# Tuning a minibinder against PemK

The target is the growth inhibitor PemK, from Hyphomicrobiales: MARIPPPEPGLVVRYDFLWPEDAARGLVSGKDRPACVVLVVARPLHPQSPEVILLPITHRPPSPGSFALELPAAEKRRLGLDDERSWIAIEYANREDWPKGLVPVGGRNEGFTYGTLSGPIARQLAELLRAAARARRVTIVPRP

The starting design is a minibinder of 65 residues: MELIGEIKFGDDVDALVFKTEDGYTAFVIIEKDNYPKLILVEIPVDDIDELLEILKEFIKELKKQ

Modelled complex:
């Protein structure tokens, strides 16, 4: 039986992601989709079980001027994702207790993960996320 | 949430620091093993000098790992 790895930035999983617009309408369940663990939450004064921040991977093209990172086709093939254009949508995040909300990936993958973003992609994502955070353009939905 | 600014710790770590209702949150990026590690650090204190002391120690310990 495949085991769920500890959370690390760059880990790509299948996850019950809830869009902020749906959360604002009162929905409490998301839809299964690929998502990237982008941040691990640390609380130095009150250490707790791991929490993560996840960003969705979507086929929805980004709106002009929004923060998003297109995944190159080679990266998608390496991770076993589909062959349609995809973006990490940086402005829309979920905050979650690890490993709640994970869904089995299926096929011959390692159970619950697609893999880890390559170093170059992870660096681009980090830079964009920092810029989005500085611009206050990241919405975080806390999951129950 | 109010952006306080960007604070440097040593030569190589920048943190974006936000004031929140319950204290402070810092967005930290550090390079480990040629891979970026991104951490959201929550520190529930009222005093910015206390925040800086705690955050500095946290980053120091993180670099040791």

The binder's fourth strand pairs with a PemK strand through backbone hydrogen bonds to Val40 and Ala42. Its sheet also covers a target helix bearing Ala122, Ala126, Leu129 and Ala133, bordered by positively charged Arg123, Arg130 and Arg134. The binder's own helix rests against the target loop containing Pro44 and Leu45.

Nothing here has been tested at the bench: all structures and binding effects are model predictions. Each trial alters the current lead, the best design so far.

## Trial 1: Y35S and L38F

Together, Y35S and L38F give a large predicted loss. On the binder's fourth strand, Tyr35 lies against target Thr116, Leu117, Gly119 and Ala122 and hydrogen bonds to the Leu117 backbone, all of which serine gives up. Phe38 reaches target Leu129 but loses leucine's backbone bond to Val40. Either change could be responsible, and both are dropped.

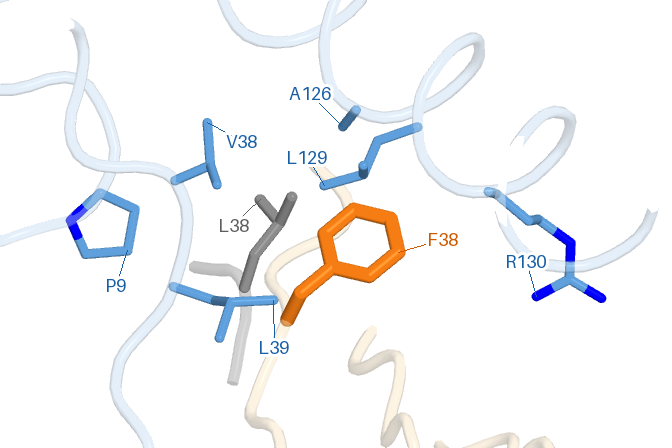
L38F, with the old side chain in gray, the new in orange and target residues, including Val38, Leu39 and Leu129, in blue. In every panel, a dashed line is a polar contact in that particular model; a bond that most other predictions lack is treated as absent in the text.

## Trial 2: K37N

K37N brings a predicted loss and is set aside. Lys37, on the binder's fourth strand, forms a salt bridge with target Glu8, whereas the shorter, neutral asparagine only grazes target Pro9. The missing charge pair is the likely cost.

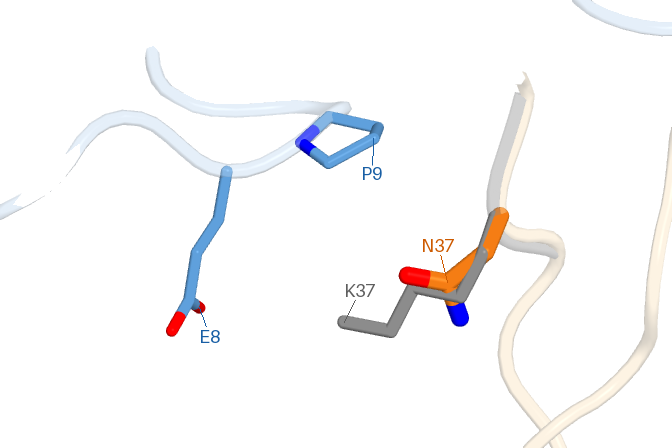
K37N beside target Glu8 and Pro9.

## Trial 3: L40E

The predicted loss from L40E is large. Binder Leu40 sits in the paired strand against target Leu39, Val41 and Ile53. Glutamate keeps the backbone bonds and adds a salt bridge to target Arg95, but the Ile53 contact goes, as does the packing of binder Phe27. A new charge pair apparently cannot pay for disturbing this hydrophobic patch.

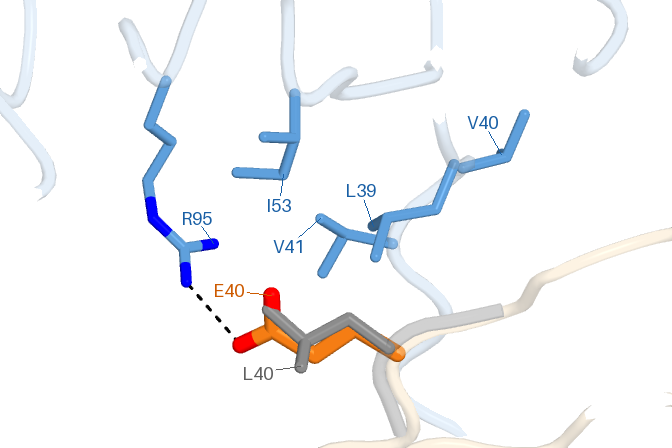
L40E among target Leu39, Val41, Ile53 and Arg95.

## Trial 4: L3R and L16I

Pairing L3R with L16I produces a large predicted loss. On the binder's first strand, Arg3 turns a glancing contact into packing against target Arg136 and a bond to the Arg134 backbone. On the second, Ile16 trades target Arg130 for Ala133. Salt bridges shift too, with binder Glu31 leaving target Arg123 for Arg130, which binder Glu6 releases. That rearrangement may matter, but neither change can be singled out.

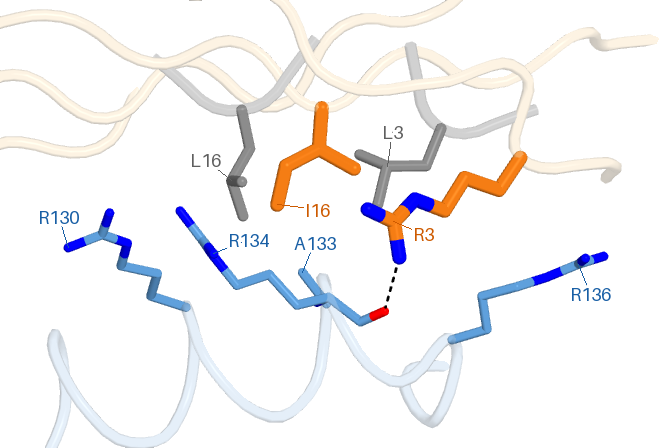
L16I and L3R near target Arg130, Ala133, Arg134 and Arg136.

## Trial 5: L38T

L38T yields a predicted gain and enters the current lead. Threonine gives up leucine's packing against target Val38 and Leu39, but hydrogen bonds to the Val38 backbone while keeping the Val40 pairing and the Ala126 contact. A small residue that favors strands and offers a hydroxyl plausibly suits this junction between sheets.

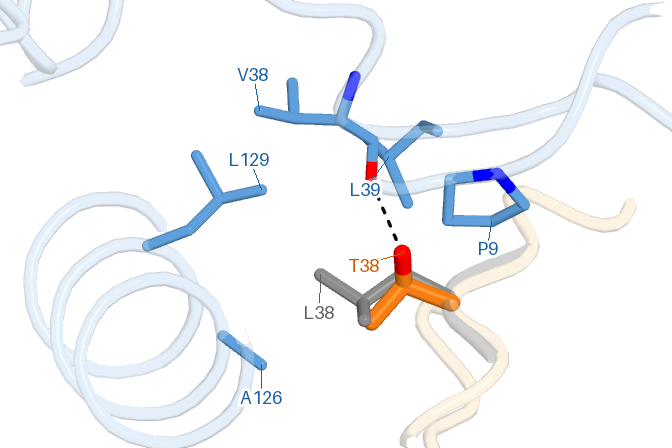
L38T next to target Val38, Leu39 and Ala126.

## Trial 6: E50T

With E50T, predicted binding is essentially unchanged, so the current lead stands. Position 50 lies on the binder's helix, where neither side chain keeps in touch with PemK.

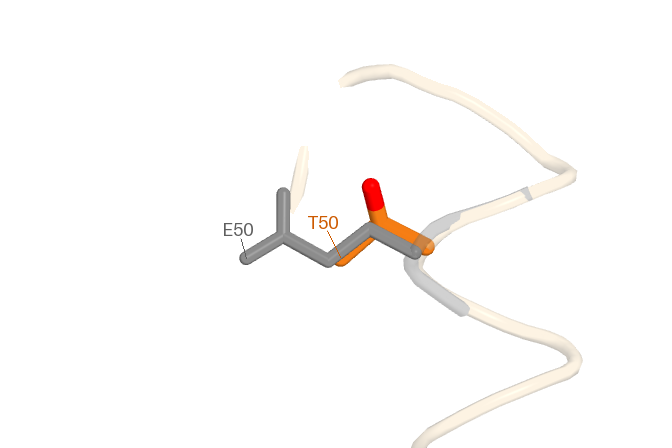
E50T, with no target residue near enough to draw.

## Trial 7: Y35H and P36I

A predicted loss follows Y35H and P36I. Histidine holds none of tyrosine's contacts around target Leu117, and Ile36 keeps proline's contact with target Arg123 but not Ala122. The backbone bond from binder Asn34 to Arg123 also disappears. The start of the fourth strand seems to loosen, though the two changes cannot be separated.

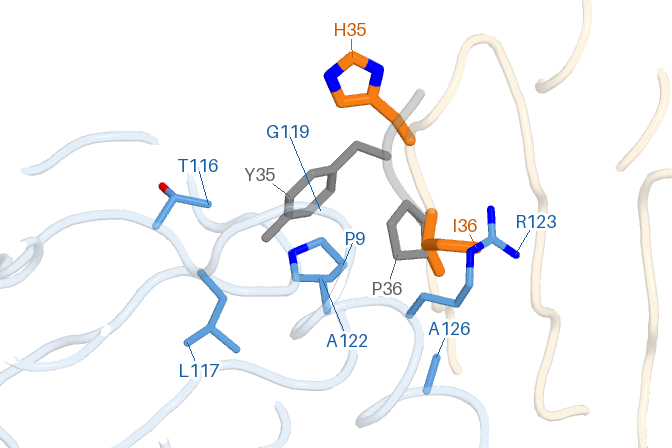
Y35H and P36I facing target Thr116, Leu117, Ala122 and Arg123.

## Trial 8: D14N

D14N makes no appreciable difference to the prediction and is not kept. This second-strand residue bonds to target Arg130 through its backbone, which asparagine does just as aspartate does. The negative charge appears dispensable here.

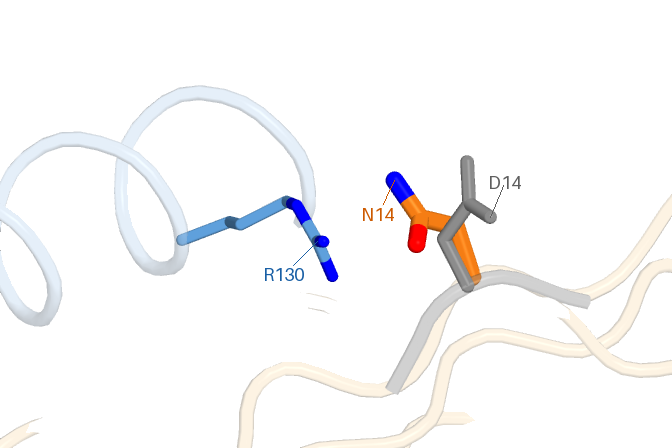
D14N beside target Arg130.

## Trial 9: I29Y

The prediction holds level for I29Y, and isoleucine stays. On the binder's third strand, Ile29 touches target Ala126 and Arg130, while tyrosine retains only Ala126. Some packing is lost elsewhere too, so the contacts do not explain why the ring is tolerated.

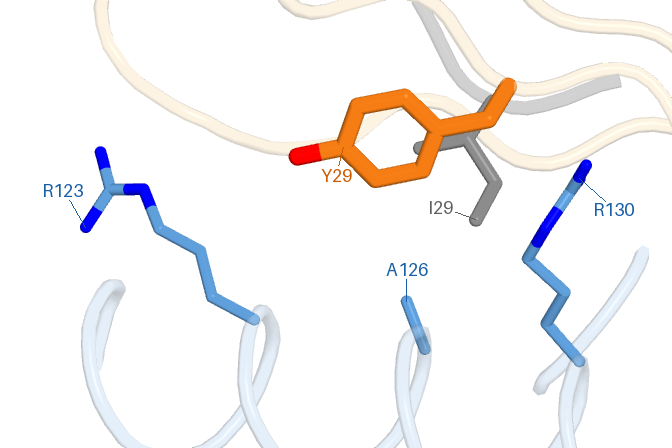
I29Y near target Arg123, Ala126 and Arg130.

## Trial 10: P36D

P36D leads to a large predicted loss. Binder Pro36 rests against target Ala122 and Arg123, but the variant cannot be placed reliably, so its contacts are unknown. Aspartate might look like a partner for that arginine, yet proline's rigid, nonpolar ring may matter more.

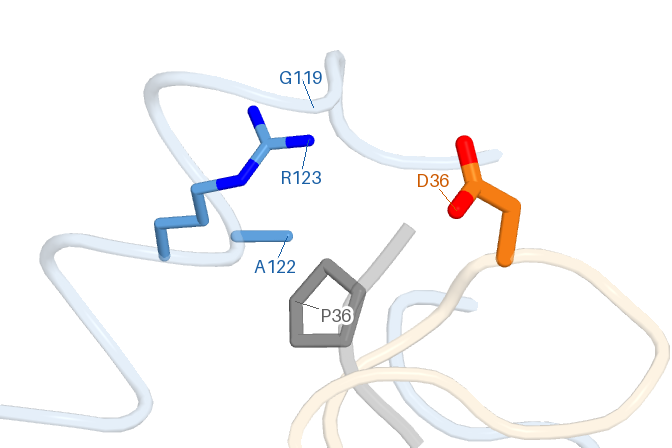
P36D laid onto the earlier design's pose, near target Gly119, Ala122 and Arg123.

## Trial 11: D14Y

For D14Y, the result is a large predicted loss. Binder Asp14 makes a backbone bond to target Arg130, and with tyrosine no dependable binding arrangement emerges. Since asparagine is tolerated, bulk is a likelier problem than lost charge.

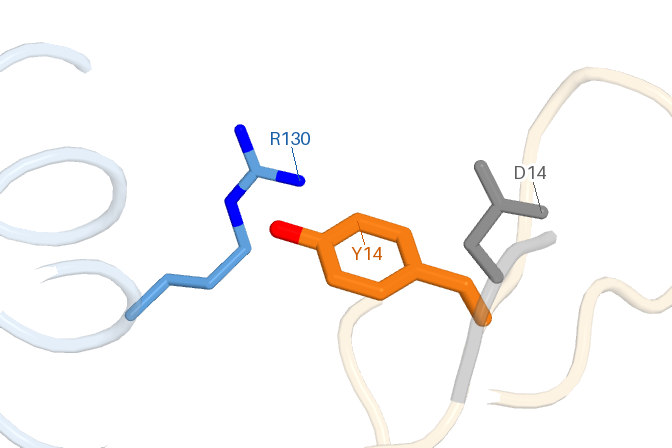
D14Y with target Arg130.

## Trial 12: F27L and L62V

F27L and L62V deliver a predicted gain, and both join L38T in the current lead. On the third strand, Leu27 keeps phenylalanine's contacts with target Leu39 and Leu129 but lets go of Arg130. Position 62, on the binder's helix, has no lasting target contact before or after. Leucine may fit the hydrophobic patch more comfortably, but neither change is tested alone.

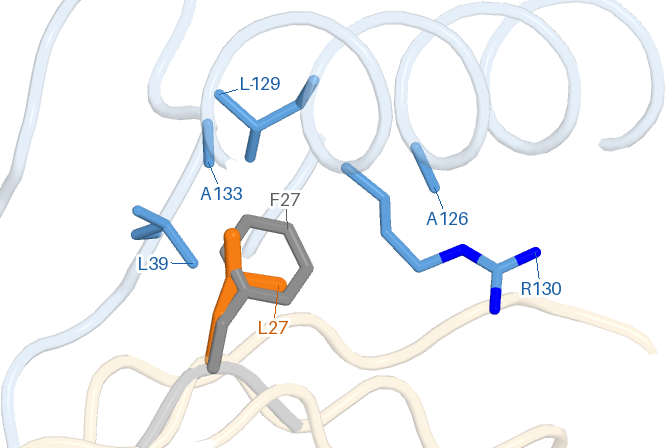
F27L among target Leu39, Leu129 and Arg130.

## Trial 13: V13A

V13A is neutral in the prediction and is not carried forward. Neither valine nor alanine at this second-strand position engages PemK consistently, which probably explains the tolerance.

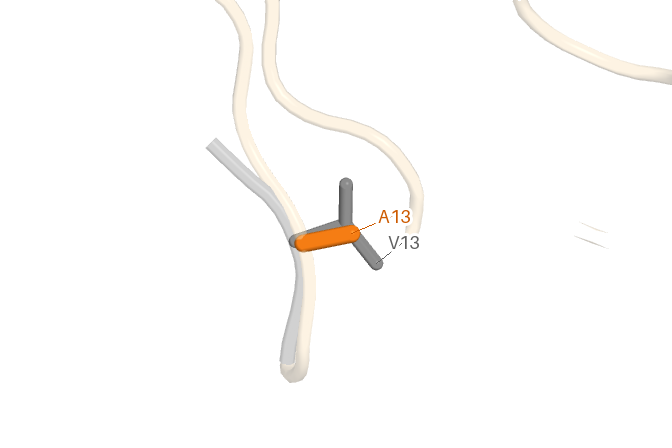
V13A, with no target residue within drawing range.

## Trial 14: L16V and P36Q

Combining L16V and P36Q causes a large predicted loss. Val16 keeps target Arg134 but loses Ala133, and Gln36 keeps target Arg123 but loses Ala122. Nearby, binder Asn34 and Tyr35 lose their hydrogen bonds to PemK. This echoes trial 7 and casts suspicion on replacing the proline, though the pair alone cannot settle it.

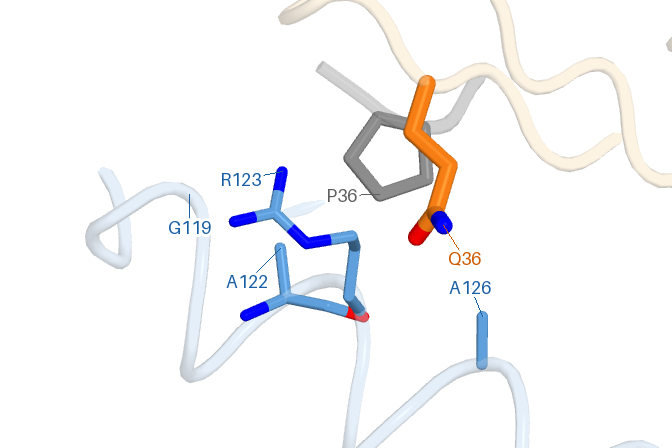
P36Q beside target Gly119, Ala122, Arg123 and Ala126.

## Trial 15: E31A and L40K

E31A with L40K ends in a large predicted loss. In the current lead, Glu31 on the third strand forms a salt bridge with target Arg123, and Leu40 lies against target Leu39 and Val41. The variant has no trustworthy placement. Removing the bridge could hurt, as could putting a charge in the hydrophobic patch.

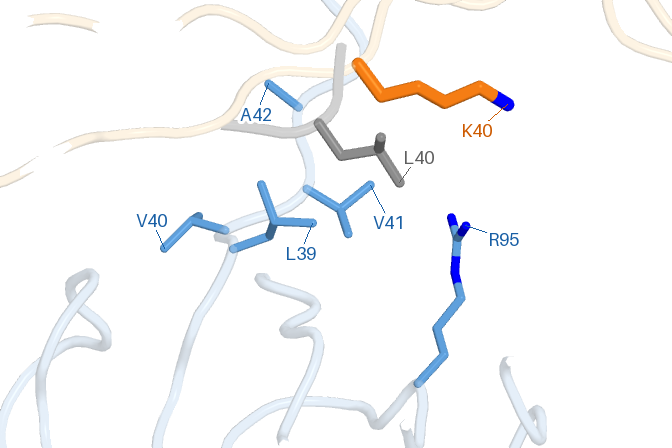
L40K laid onto the earlier design's pose, near target Leu39, Val41 and Arg95.

## Trial 16: E2N and E6A

E2N and E6A leave predicted binding about where it was, and neither is kept. On the first strand, position 2 only brushes target Arg136 either way. Ala6 gives up glutamate's salt bridges to target Arg130 and Arg134, suggesting that they add little, as is common for charge pairs exposed to water.

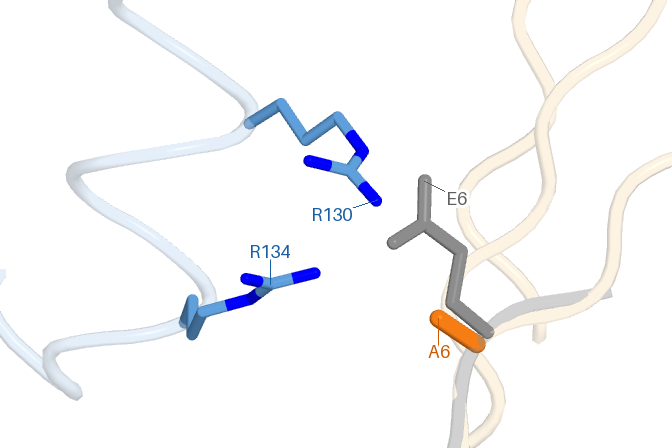
E6A opposite target Arg130 and Arg134.

## Trial 17: L16V

Alone, L16V shows neither a predicted gain nor a loss, so leucine remains. Valine still touches target Arg134 and exchanges Ala133 for Arg130. This points to P36Q, by itself or in combination, as the source of the loss in trial 14.

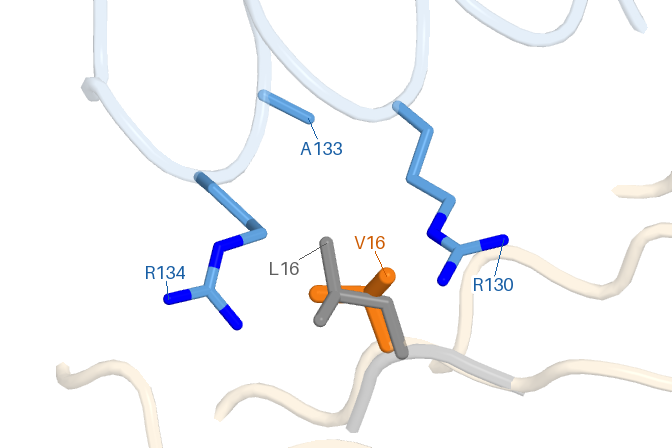
L16V near target Arg130, Ala133 and Arg134.

## Trial 18: L16Y

L16Y registers a predicted loss. Tyrosine keeps leucine's contacts with target Ala133 and Arg134, adds Arg130 and hydrogen bonds to Arg134. Meanwhile, binder Glu6 loses its bridge to Arg130, and binder Asp14 its packing there. The larger ring may disturb its neighbors, though the contacts give no clear cause.

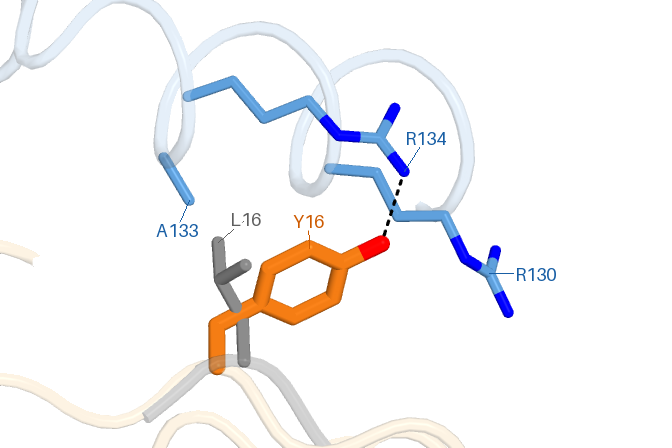
L16Y against target Arg130, Ala133 and Arg134.

## The design with F27L, L38T and L62V

The best design comes from trial 12, with a confidently modelled interface and a large predicted gain over the start: MELIGEIKFGDDVDALVFKTEDGYTALVIIEKDNYPKTILVEIPVDDIDELLEILKEFIKEVKKQ

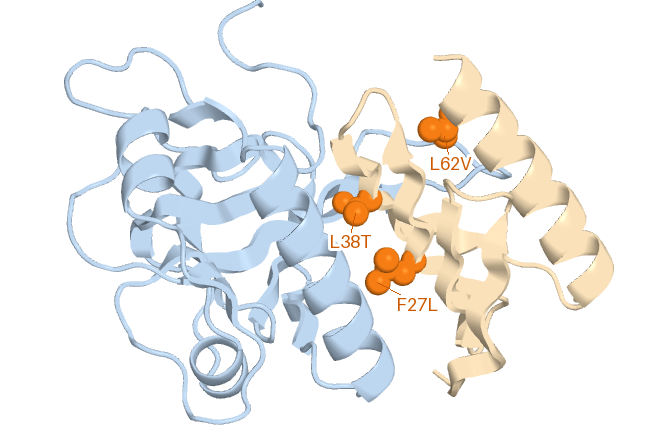
The whole final complex, with PemK in pale blue, the binder in pale orange and side chains that differ from the start as orange spheres.

## What PemK wants from a binder

The predictions favor a fourth strand that pairs with target Val40 and Ala42 through binder positions 38, 40 and 42. They prefer a small, hydrogen-bonding threonine at 38, a hydrophobic leucine at 40 and a lysine at 37 to meet target Glu8. Aromatic Tyr35 and rigid Pro36 look worth preserving near target Ala122, although Tyr35 is only ever changed alongside another residue. Binder Ile54 and Phe58 cover target Pro44, but their contribution is untested.

Across the target helix, moderate nonpolar side chains fare well: leucine at binder position 27 (introduced with Val62), leucine or valine at 16, and isoleucine at 29, where tyrosine is also tolerated. The charges on binder Glu6 and Asp14 appear optional.

The predictions disfavor a charge at position 40, replacing Pro36, and a bulky tyrosine at 14 or 16. An added salt bridge or hydrogen bond is no promise of a predicted gain when the packing around it suffers.